Side-chain replacements in a minibinder against a peptidyl-prolyl cis-trans isomerase

How can a small protein grip a surface where charged, polar and oily groups lie side by side? The site on this peptidyl-prolyl cis-trans isomerase centres on a helix that mixes glutamates with alanines and phenylalanines, bordered by loops that contain glycine and proline. Covering it means displacing water from all of these, and the new contacts have to repay that cost.

The target sequence is: MPTMIKKMLAPLLLLVMFGCSSDSSTNDPIDFTEANEQEIQAFIAAQELNAQRSSTGLYYVINDPGFGDRPTSGSNVTVAYRGYFTNGDVFDESGPEGISFNLNQVIPGWTEGITYFGEGGSGMLLVPSRLGYGNTGRGSIPGGAVLVFDVNVLSIN

The starting design, a minibinder of 76 residues, is: SNEEREKQLANLKDRLKGIAKMYLELGLKKNAGSKGKQKKMIAAFERFLKAMKKAKNVKEILKAYKTFMEAMAEIS

Backbone model:
Amino acid sequence: MPTMIKKMLAPLLLLVMFGCSSDSSTNDPIDFTEANEQEIQAFIAAQELNAQRSSTGLYYVINDPGFGDRPTSGSNVTVAYRGYFTNGDVFDESGPEGISFNLNQVIPGWTEGITYFGEGGSGMLLVPSRLGYGNTGRGSIPGGAVLVFDVNVLSIN
Amino acid sequence: SNEEREKQLANLKDRLKGIAKMYLELGLKKNAGSKGKQKKMIAAFERFLKAMKKAKNVKEILKAYKTFMEAMAEIS
């Protein structure tokens, strides 16, 4: 039984969409739409962030737009990142060398959000649960959670 | 499941308590020259924590949060 090998399921898995959980459908799911909006807007105000909101409901902050052509929704990128909840608890973090991703295989908030940065760009993504892991969640991320990512787009591969 | 629902609500409470604490700290800092305002802000936060402990659904959680935010705005 290879259960002991699971120590190798390092924090890398939270962003790569490797989740193997089939949803355990429950009756009567909570609707987090309003709560997520209020939570994100309050976090933006408390942190005095200069955030923008896209038509999908993604919020993002551009600290440095980077250079050159931006990635597209199918690009491969290397991103250094820290993922945390609005209360500051960290659920995932890369190292400074970052991790490479195909943007068509990550959460929708990343598929869209990373495209706002060129190479060397940096900022923050504030992801409502519909653009993250939804009502199901994944691993240490409970359903309905807002996700905050500090990101540095190291390269567009 | 009921267990998943409880975890979702508990995590929402923890996240909103974290944001409320940031507002409290900001308000106390901005009002360092008024002990009266600071005392009112701390009391509002204590009432908020009590309401969050009792809240059983998203509607009650958001009401507790909104009540706190409104109190902070009126005090400042």

All structures and outcomes here come from computation, and none has been measured in the laboratory. The binder meets the target through its first and third helices. Each mutant is built from and compared with the working design, meaning the best one so far, and its replacements are kept only if it improves on that design.

1. Is the interaction with the target likely to be reinforced by R15V? No, it is likely undermined. Arg15, on the binder's first helix, forms a salt bridge with target Glu39, donates a hydrogen bond to the backbone of Gly144 and lies against Phe85 and Ala145. Valine, short and uncharged, keeps only a simple contact with Glu39. The binder also shifts, and its Asn11, Leu16 and Ile19 part from target Pro142, Glu39 and Thr86, respectively. Arginine appears to anchor the helix, and it stays.

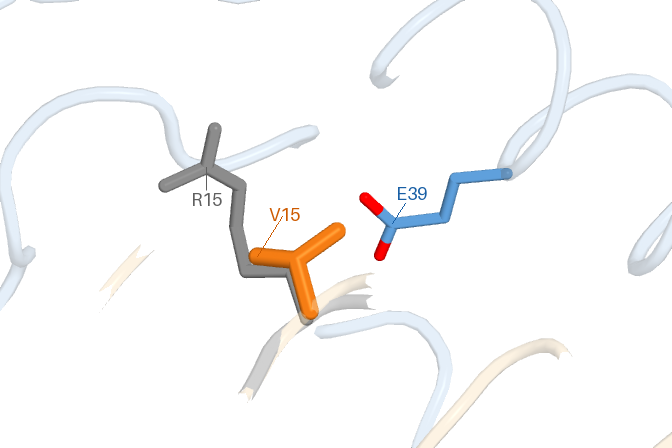
R15V beside target Glu39, with the old binder overlaid on the new pose, the old side chain in gray, the new one in orange and the target's residues in blue. Only one of the repeated predictions is pictured each time, with dashes for its possible hydrogen bonds; the discussion ignores those that don't recur across predictions.

2. How does Q8V/R15V alter the way the binder recognises the target? Predicted recognition worsens sharply, and the mutant has no dependable bound arrangement. Besides the arginine, it gives up first-helix Gln8, which touches target Phe32 and Gly143 and hydrogen-bonds to the backbone of Asn135. A valine side chain cannot make that bond. Since the pair fares worse than R15V alone, Gln8 probably provides a hold of its own. Neither replacement is kept.

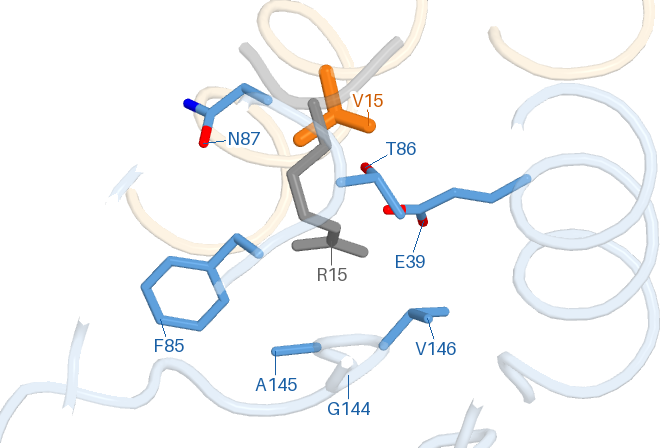
The R15V replacement of Q8V/R15V, with target residues including Glu39, Phe85, Gly144 and Ala145.

3. Suppose R5E were introduced into the binder. What would happen to its binding? Probably very little. Near the start of the first helix, arginine and glutamate both rest against target Ile30. That contact presumably uses the hydrocarbon stem the two side chains share, which would explain why reversing the charge is tolerated. Arg5 remains.

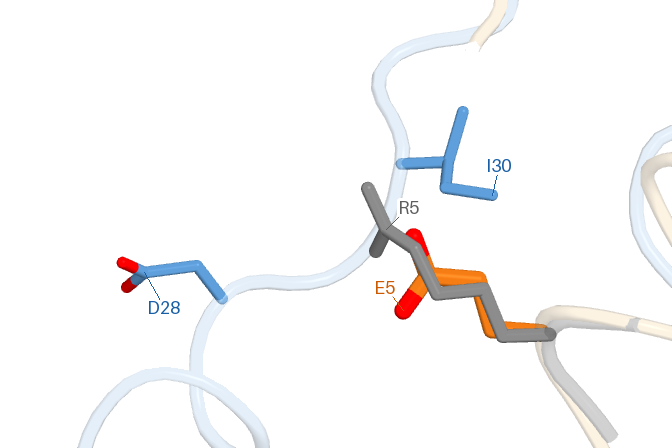
R5E beside target Asp28 and Ile30.

4. Does the N11L mutant outperform the working design at binding? No, it is predicted to underperform. Leucine touches target Pro142 just as asparagine does, but elsewhere on the first helix Gln8 loses target Gly143, Arg15 loses Phe85 and Met22 loses Gln47. A bulkier, oilier group against this loop may keep its neighbours from settling. The replacement is dropped.

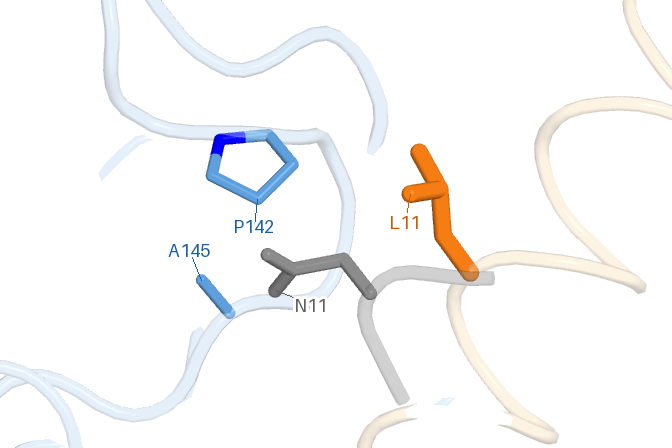
N11L beside target Pro142 and Ala145.

5. Is Q8H/I19Q likely to reinforce the interaction? No, it likely undermines it severely, leaving the binder's placement uncertain. In the working design, Gln8 bonds to the backbone of target Asn135, while Ile19, further along the first helix, nestles among target Glu39, Ala42, Phe43 and Thr86. Histidine may lack the geometry for that bond, and glutamine brings a polar amide to a partly oily patch. Their separate effects are unknown, and both are discarded.

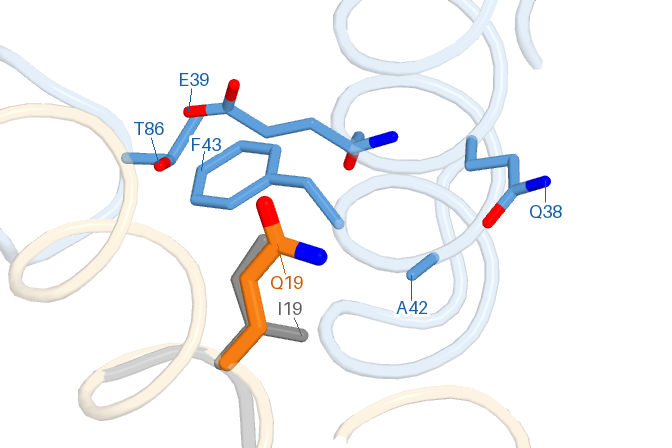
The I19Q replacement of Q8H/I19Q, overlaid on the earlier design's pose, with target Gln38, Glu39, Ala42, Phe43 and Thr86.

6. How does L12V alter recognition of the target? It is predicted to become far worse, and no reliable complex emerges. Leu12 extends from the binder's first helix to target Ala35. Alanine offers only a methyl group, so its partner must span most of the gap between the helices, and valine, a carbon shorter, plausibly falls short. Leu12 is retained.

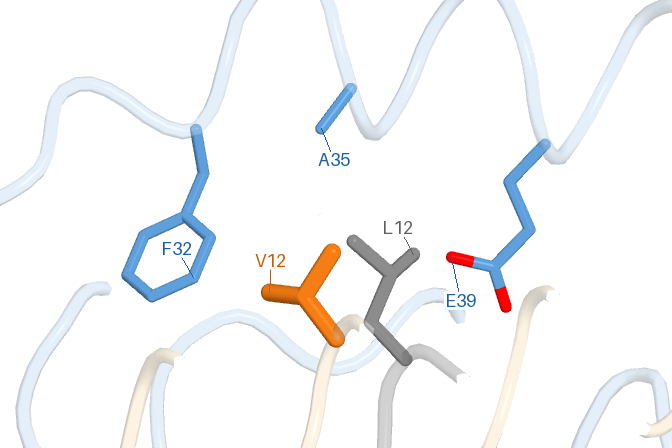
L12V with target Phe32, Ala35 and Glu39.

7. Suppose L62V/K66M were introduced. What would happen to binding? It would probably weaken. On the binder's third helix, Leu62 covers target Glu34 and Ala35, whereas valine reaches only Ala35. Met66 meets target Gln38, where Lys66 has no lasting partner. Further away, binder Met22 leaves target Gln47, and binder Tyr23 loses its hydrogen bond to the backbone of Ala42. The added contact does not seem to cover these losses, and the pair is set aside.

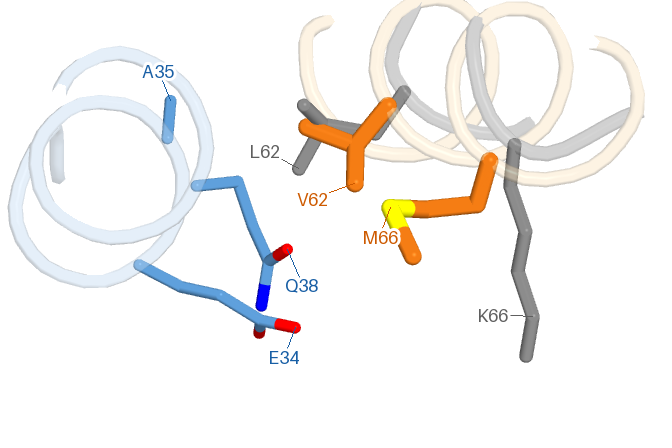
L62V/K66M with target Glu34, Ala35 and Gln38.

8. Does L62V alone outperform the working design? No, its predicted binding is far poorer, with no well-defined position on the target. Leucine's reach toward target Glu34 and Ala35 therefore seems important. Comparison with the previous mutant suggests that Met66 softens the damage there, perhaps through its contact with target Gln38. The starting sequence is still the working design.

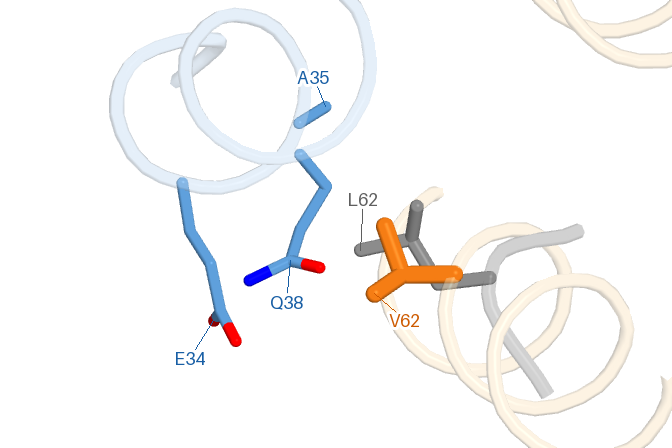
L62V with target Glu34, Ala35 and Gln38.

9. Is the interaction likely to be reinforced by N11S? Yes, it is likely reinforced, and by a large margin. Serine keeps asparagine's contact with target Pro142. No new contact appears, and binder Met22 actually loses target Phe43 and Gln47 while binder Tyr23 loses its packing against Ala42, so the contacts do not explain the gain. Taken with N11L, the result suggests that a small polar side chain fits best against this loop. N11S enters the working design.

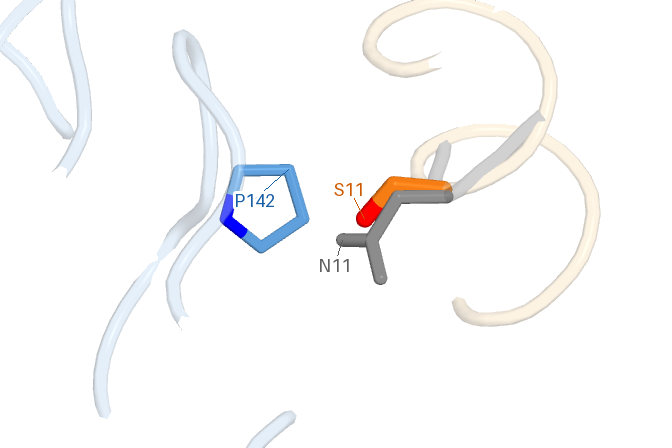
N11S beside target Pro142, with the old binder overlaid on the new pose.

10. How does K59M alter the way the binder recognises the target? Predicted recognition is essentially unchanged. Neither lysine nor methionine at this third-helix position holds a consistent contact with the target. Elsewhere, binder Met22 trades target Ala46 for Asn87, and binder Lys30 pairs with target Glu48, without net benefit. Lys59 stays.

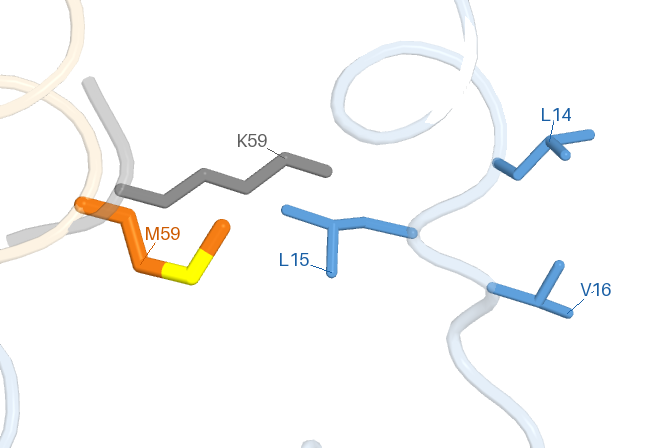
K59M, drawn with target Leu14, Leu15 and Val16.

11. Suppose I19V/V58L were introduced. What would happen to binding? It would likely improve. On the first helix, Val19 gives up target Glu39 but keeps Ala42, Phe43 and Thr86. On the third, Leu58 touches target Ile30, as valine does. Binder Met22 moves from target Ala46 to Phe43 and Asn87, and binder Leu26 reaches Glu48. Trimming one oily side chain while lengthening another may seat the helices better, though neither replacement can be credited alone. Both are carried forward.

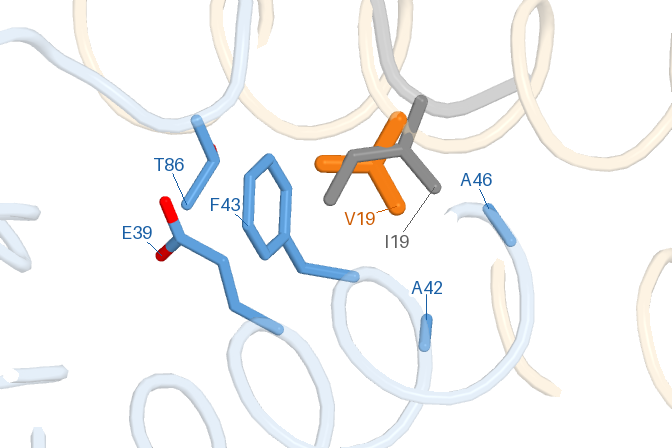
The I19V replacement of I19V/V58L, with target Glu39, Ala42, Phe43, Ala46 and Thr86.

12. Does the Y65F mutant outperform the working design? Yes, it is predicted to bind better. Either ring on the third helix lies against target Gln38 and Ala42, and with phenylalanine, binder Met69 also reaches Ala42. The tyrosine hydroxyl makes no evident hydrogen bond to the target, so removing it may spare the cost of burying a polar group and allow closer packing. Y65F joins the working design.

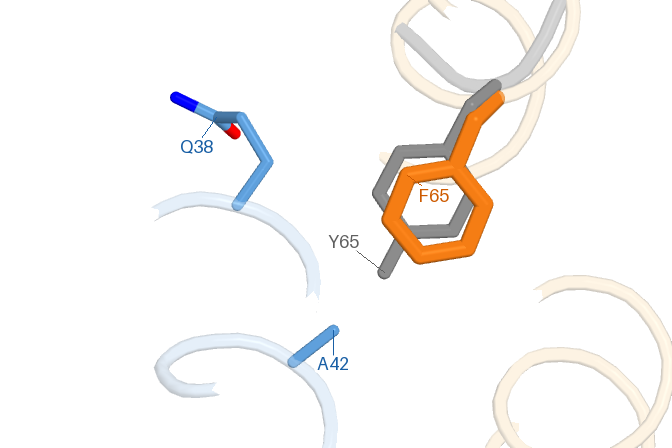
Y65F with target Gln38 and Ala42.

13. Is L62Y likely to reinforce the interaction? No, it likely weakens it. Tyrosine hydrogen-bonds to the backbone of target Ala35 and touches Ala35 and Gln38, but gives up leucine's contact with Glu34. Meanwhile, binder Leu12 loses Ala35 and binder Phe65 loses Gln38. The large ring seems to win its contacts by displacing its neighbours, a cost that the new bond does not repay. Leu62 stays.

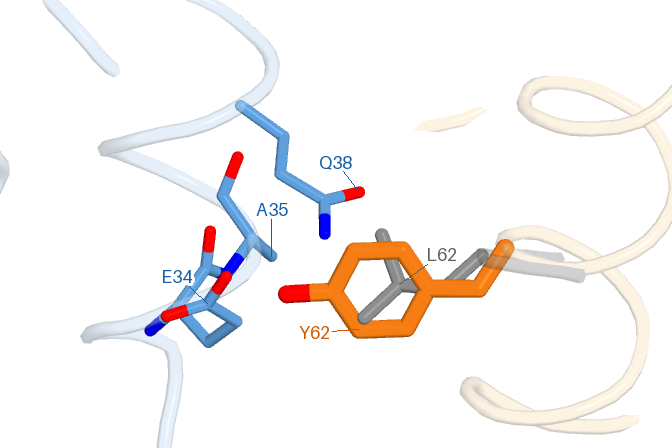
L62Y with target Glu34, Ala35 and Gln38.

14. How does K30R alter recognition? It is predicted to stay much the same. From the far end of the first helix, lysine and arginine each form a salt bridge with target Glu48. Either positive group apparently serves, and the working design keeps Lys30.

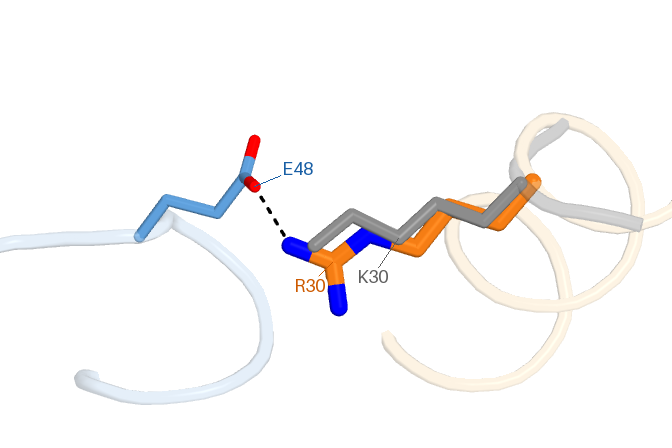
K30R beside target Glu48.

15. Suppose D14K were introduced. What would happen to binding? There would probably be little change at all. Asp14, on the first helix, only grazes target Asn87, whereas lysine forms a salt bridge with target Asp89. Ion pairs at the edge of an interface often yield little because water already stabilises both charges, which may be the case here. D14K is not adopted.

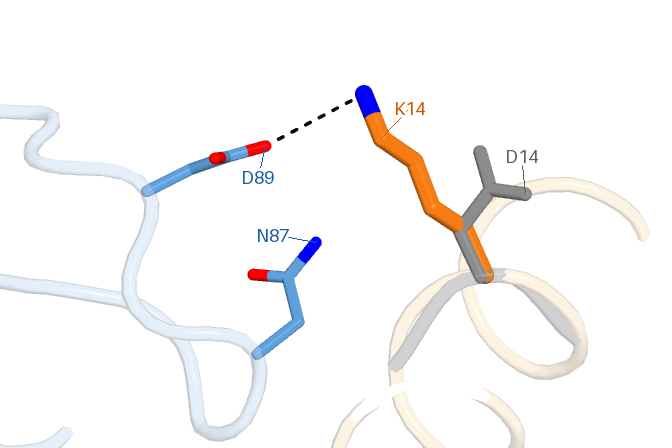
D14K with target Asn87 and Asp89.

16. Does the M22A mutant outperform the working design? No, the two are predicted to perform alike. Met22, on the first helix, leans on target Phe43 and Asn87, while alanine merely brushes Ala46 and Gln47. Methionine changes partners from one mutant to another, which fits a flexible side chain that contributes little. With nothing gained, Met22 remains.

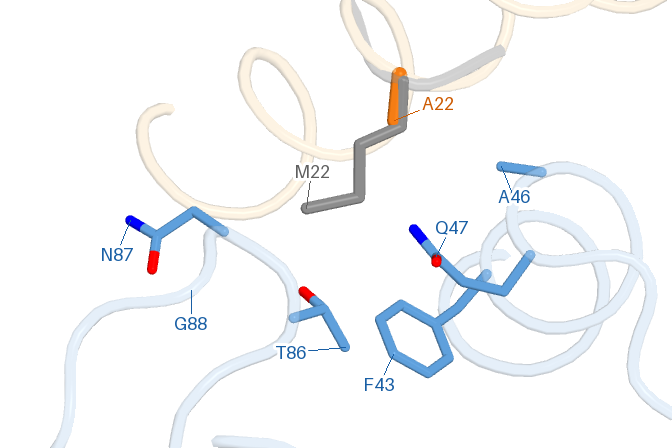
M22A with target residues including Phe43, Ala46, Gln47 and Asn87.

17. Is the interaction likely to be reinforced by L12F/L62Y? No, it is likely undermined. Phe12 keeps target Ala35 and adds Phe32, which binder Leu58 now touches too. Tyr62, however, sits on target Gln38 instead of Glu34 and Ala35, and binder Phe65 loses Gln38. L62Y is unfavourable by itself, so the result shows only that phenylalanine at position 12 fails to rescue it. Both leucines are retained.

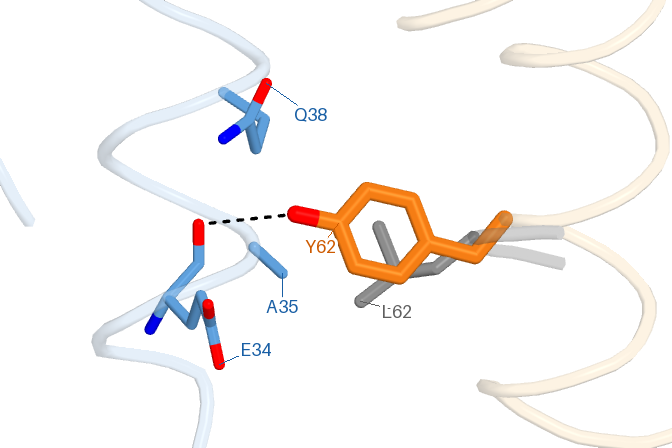
The L62Y replacement of L12F/L62Y, with target Glu34, Ala35 and Gln38.

18. How does M22V alter the way the binder recognises the target? Predicted recognition is about the same. Valine rests on target Ala46 in place of methionine's Phe43 and Asn87, and binder Leu12 slips from target Ala35 without an evident penalty. Methionine, alanine and valine all perform similarly, so position 22 seems undemanding about size. M22V is not kept.

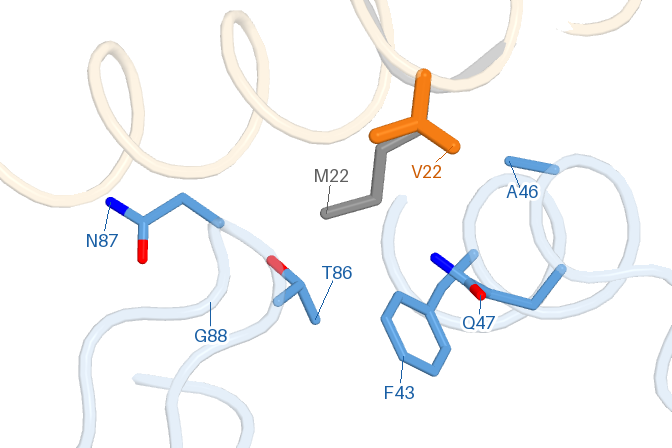
M22V with target residues including Phe43, Ala46, Gln47 and Asn87.

The best design overall carries N11S/I19V/V58L/Y65F. It is predicted to bind far better than the starting design, and its interface is modelled with confidence.

Its sequence is: SNEEREKQLASLKDRLKGVAKMYLELGLKKNAGSKGKQKKMIAAFERFLKAMKKAKNLKEILKAFKTFMEAMAEIS

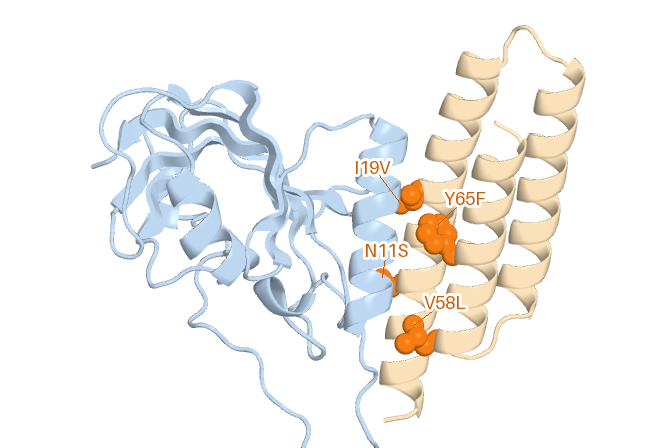
The whole final complex, with the target in pale blue, the binder in pale orange and the side chains that differ from the start as orange spheres.

What, then, does this target want from a binder? The predictions favour a first helix with long polar side chains that reach the backbone of the target's loops: Gln8 for target Asn135, and Arg15 for Gly144 as well as the charge of Glu39. Between them, binder position 11 does best with a small serine against target Pro142.

Along the target's helix, the predictions favour nonpolar side chains of well-matched length. Binder Leu12 and Leu62 meet at target Ala35, and Phe65 suits target Gln38 and Ala42 better than tyrosine does. Binder Val19, facing Ala42 and Phe43, and Leu58, facing Ile30 in the adjoining loop, are favoured as a pair.

The choices to avoid, by the same predictions, are valine at binder positions 12, 15 or 62, leucine at 11 and tyrosine at 62, along with the paired replacements that remove Gln8. Positions 5, 14, 22, 30 and 59 tolerate the replacements tried but gain nothing from them. An extra salt bridge or hydrogen bond does not by itself improve predicted binding here, and how well a side chain fits among its neighbours appears to matter more.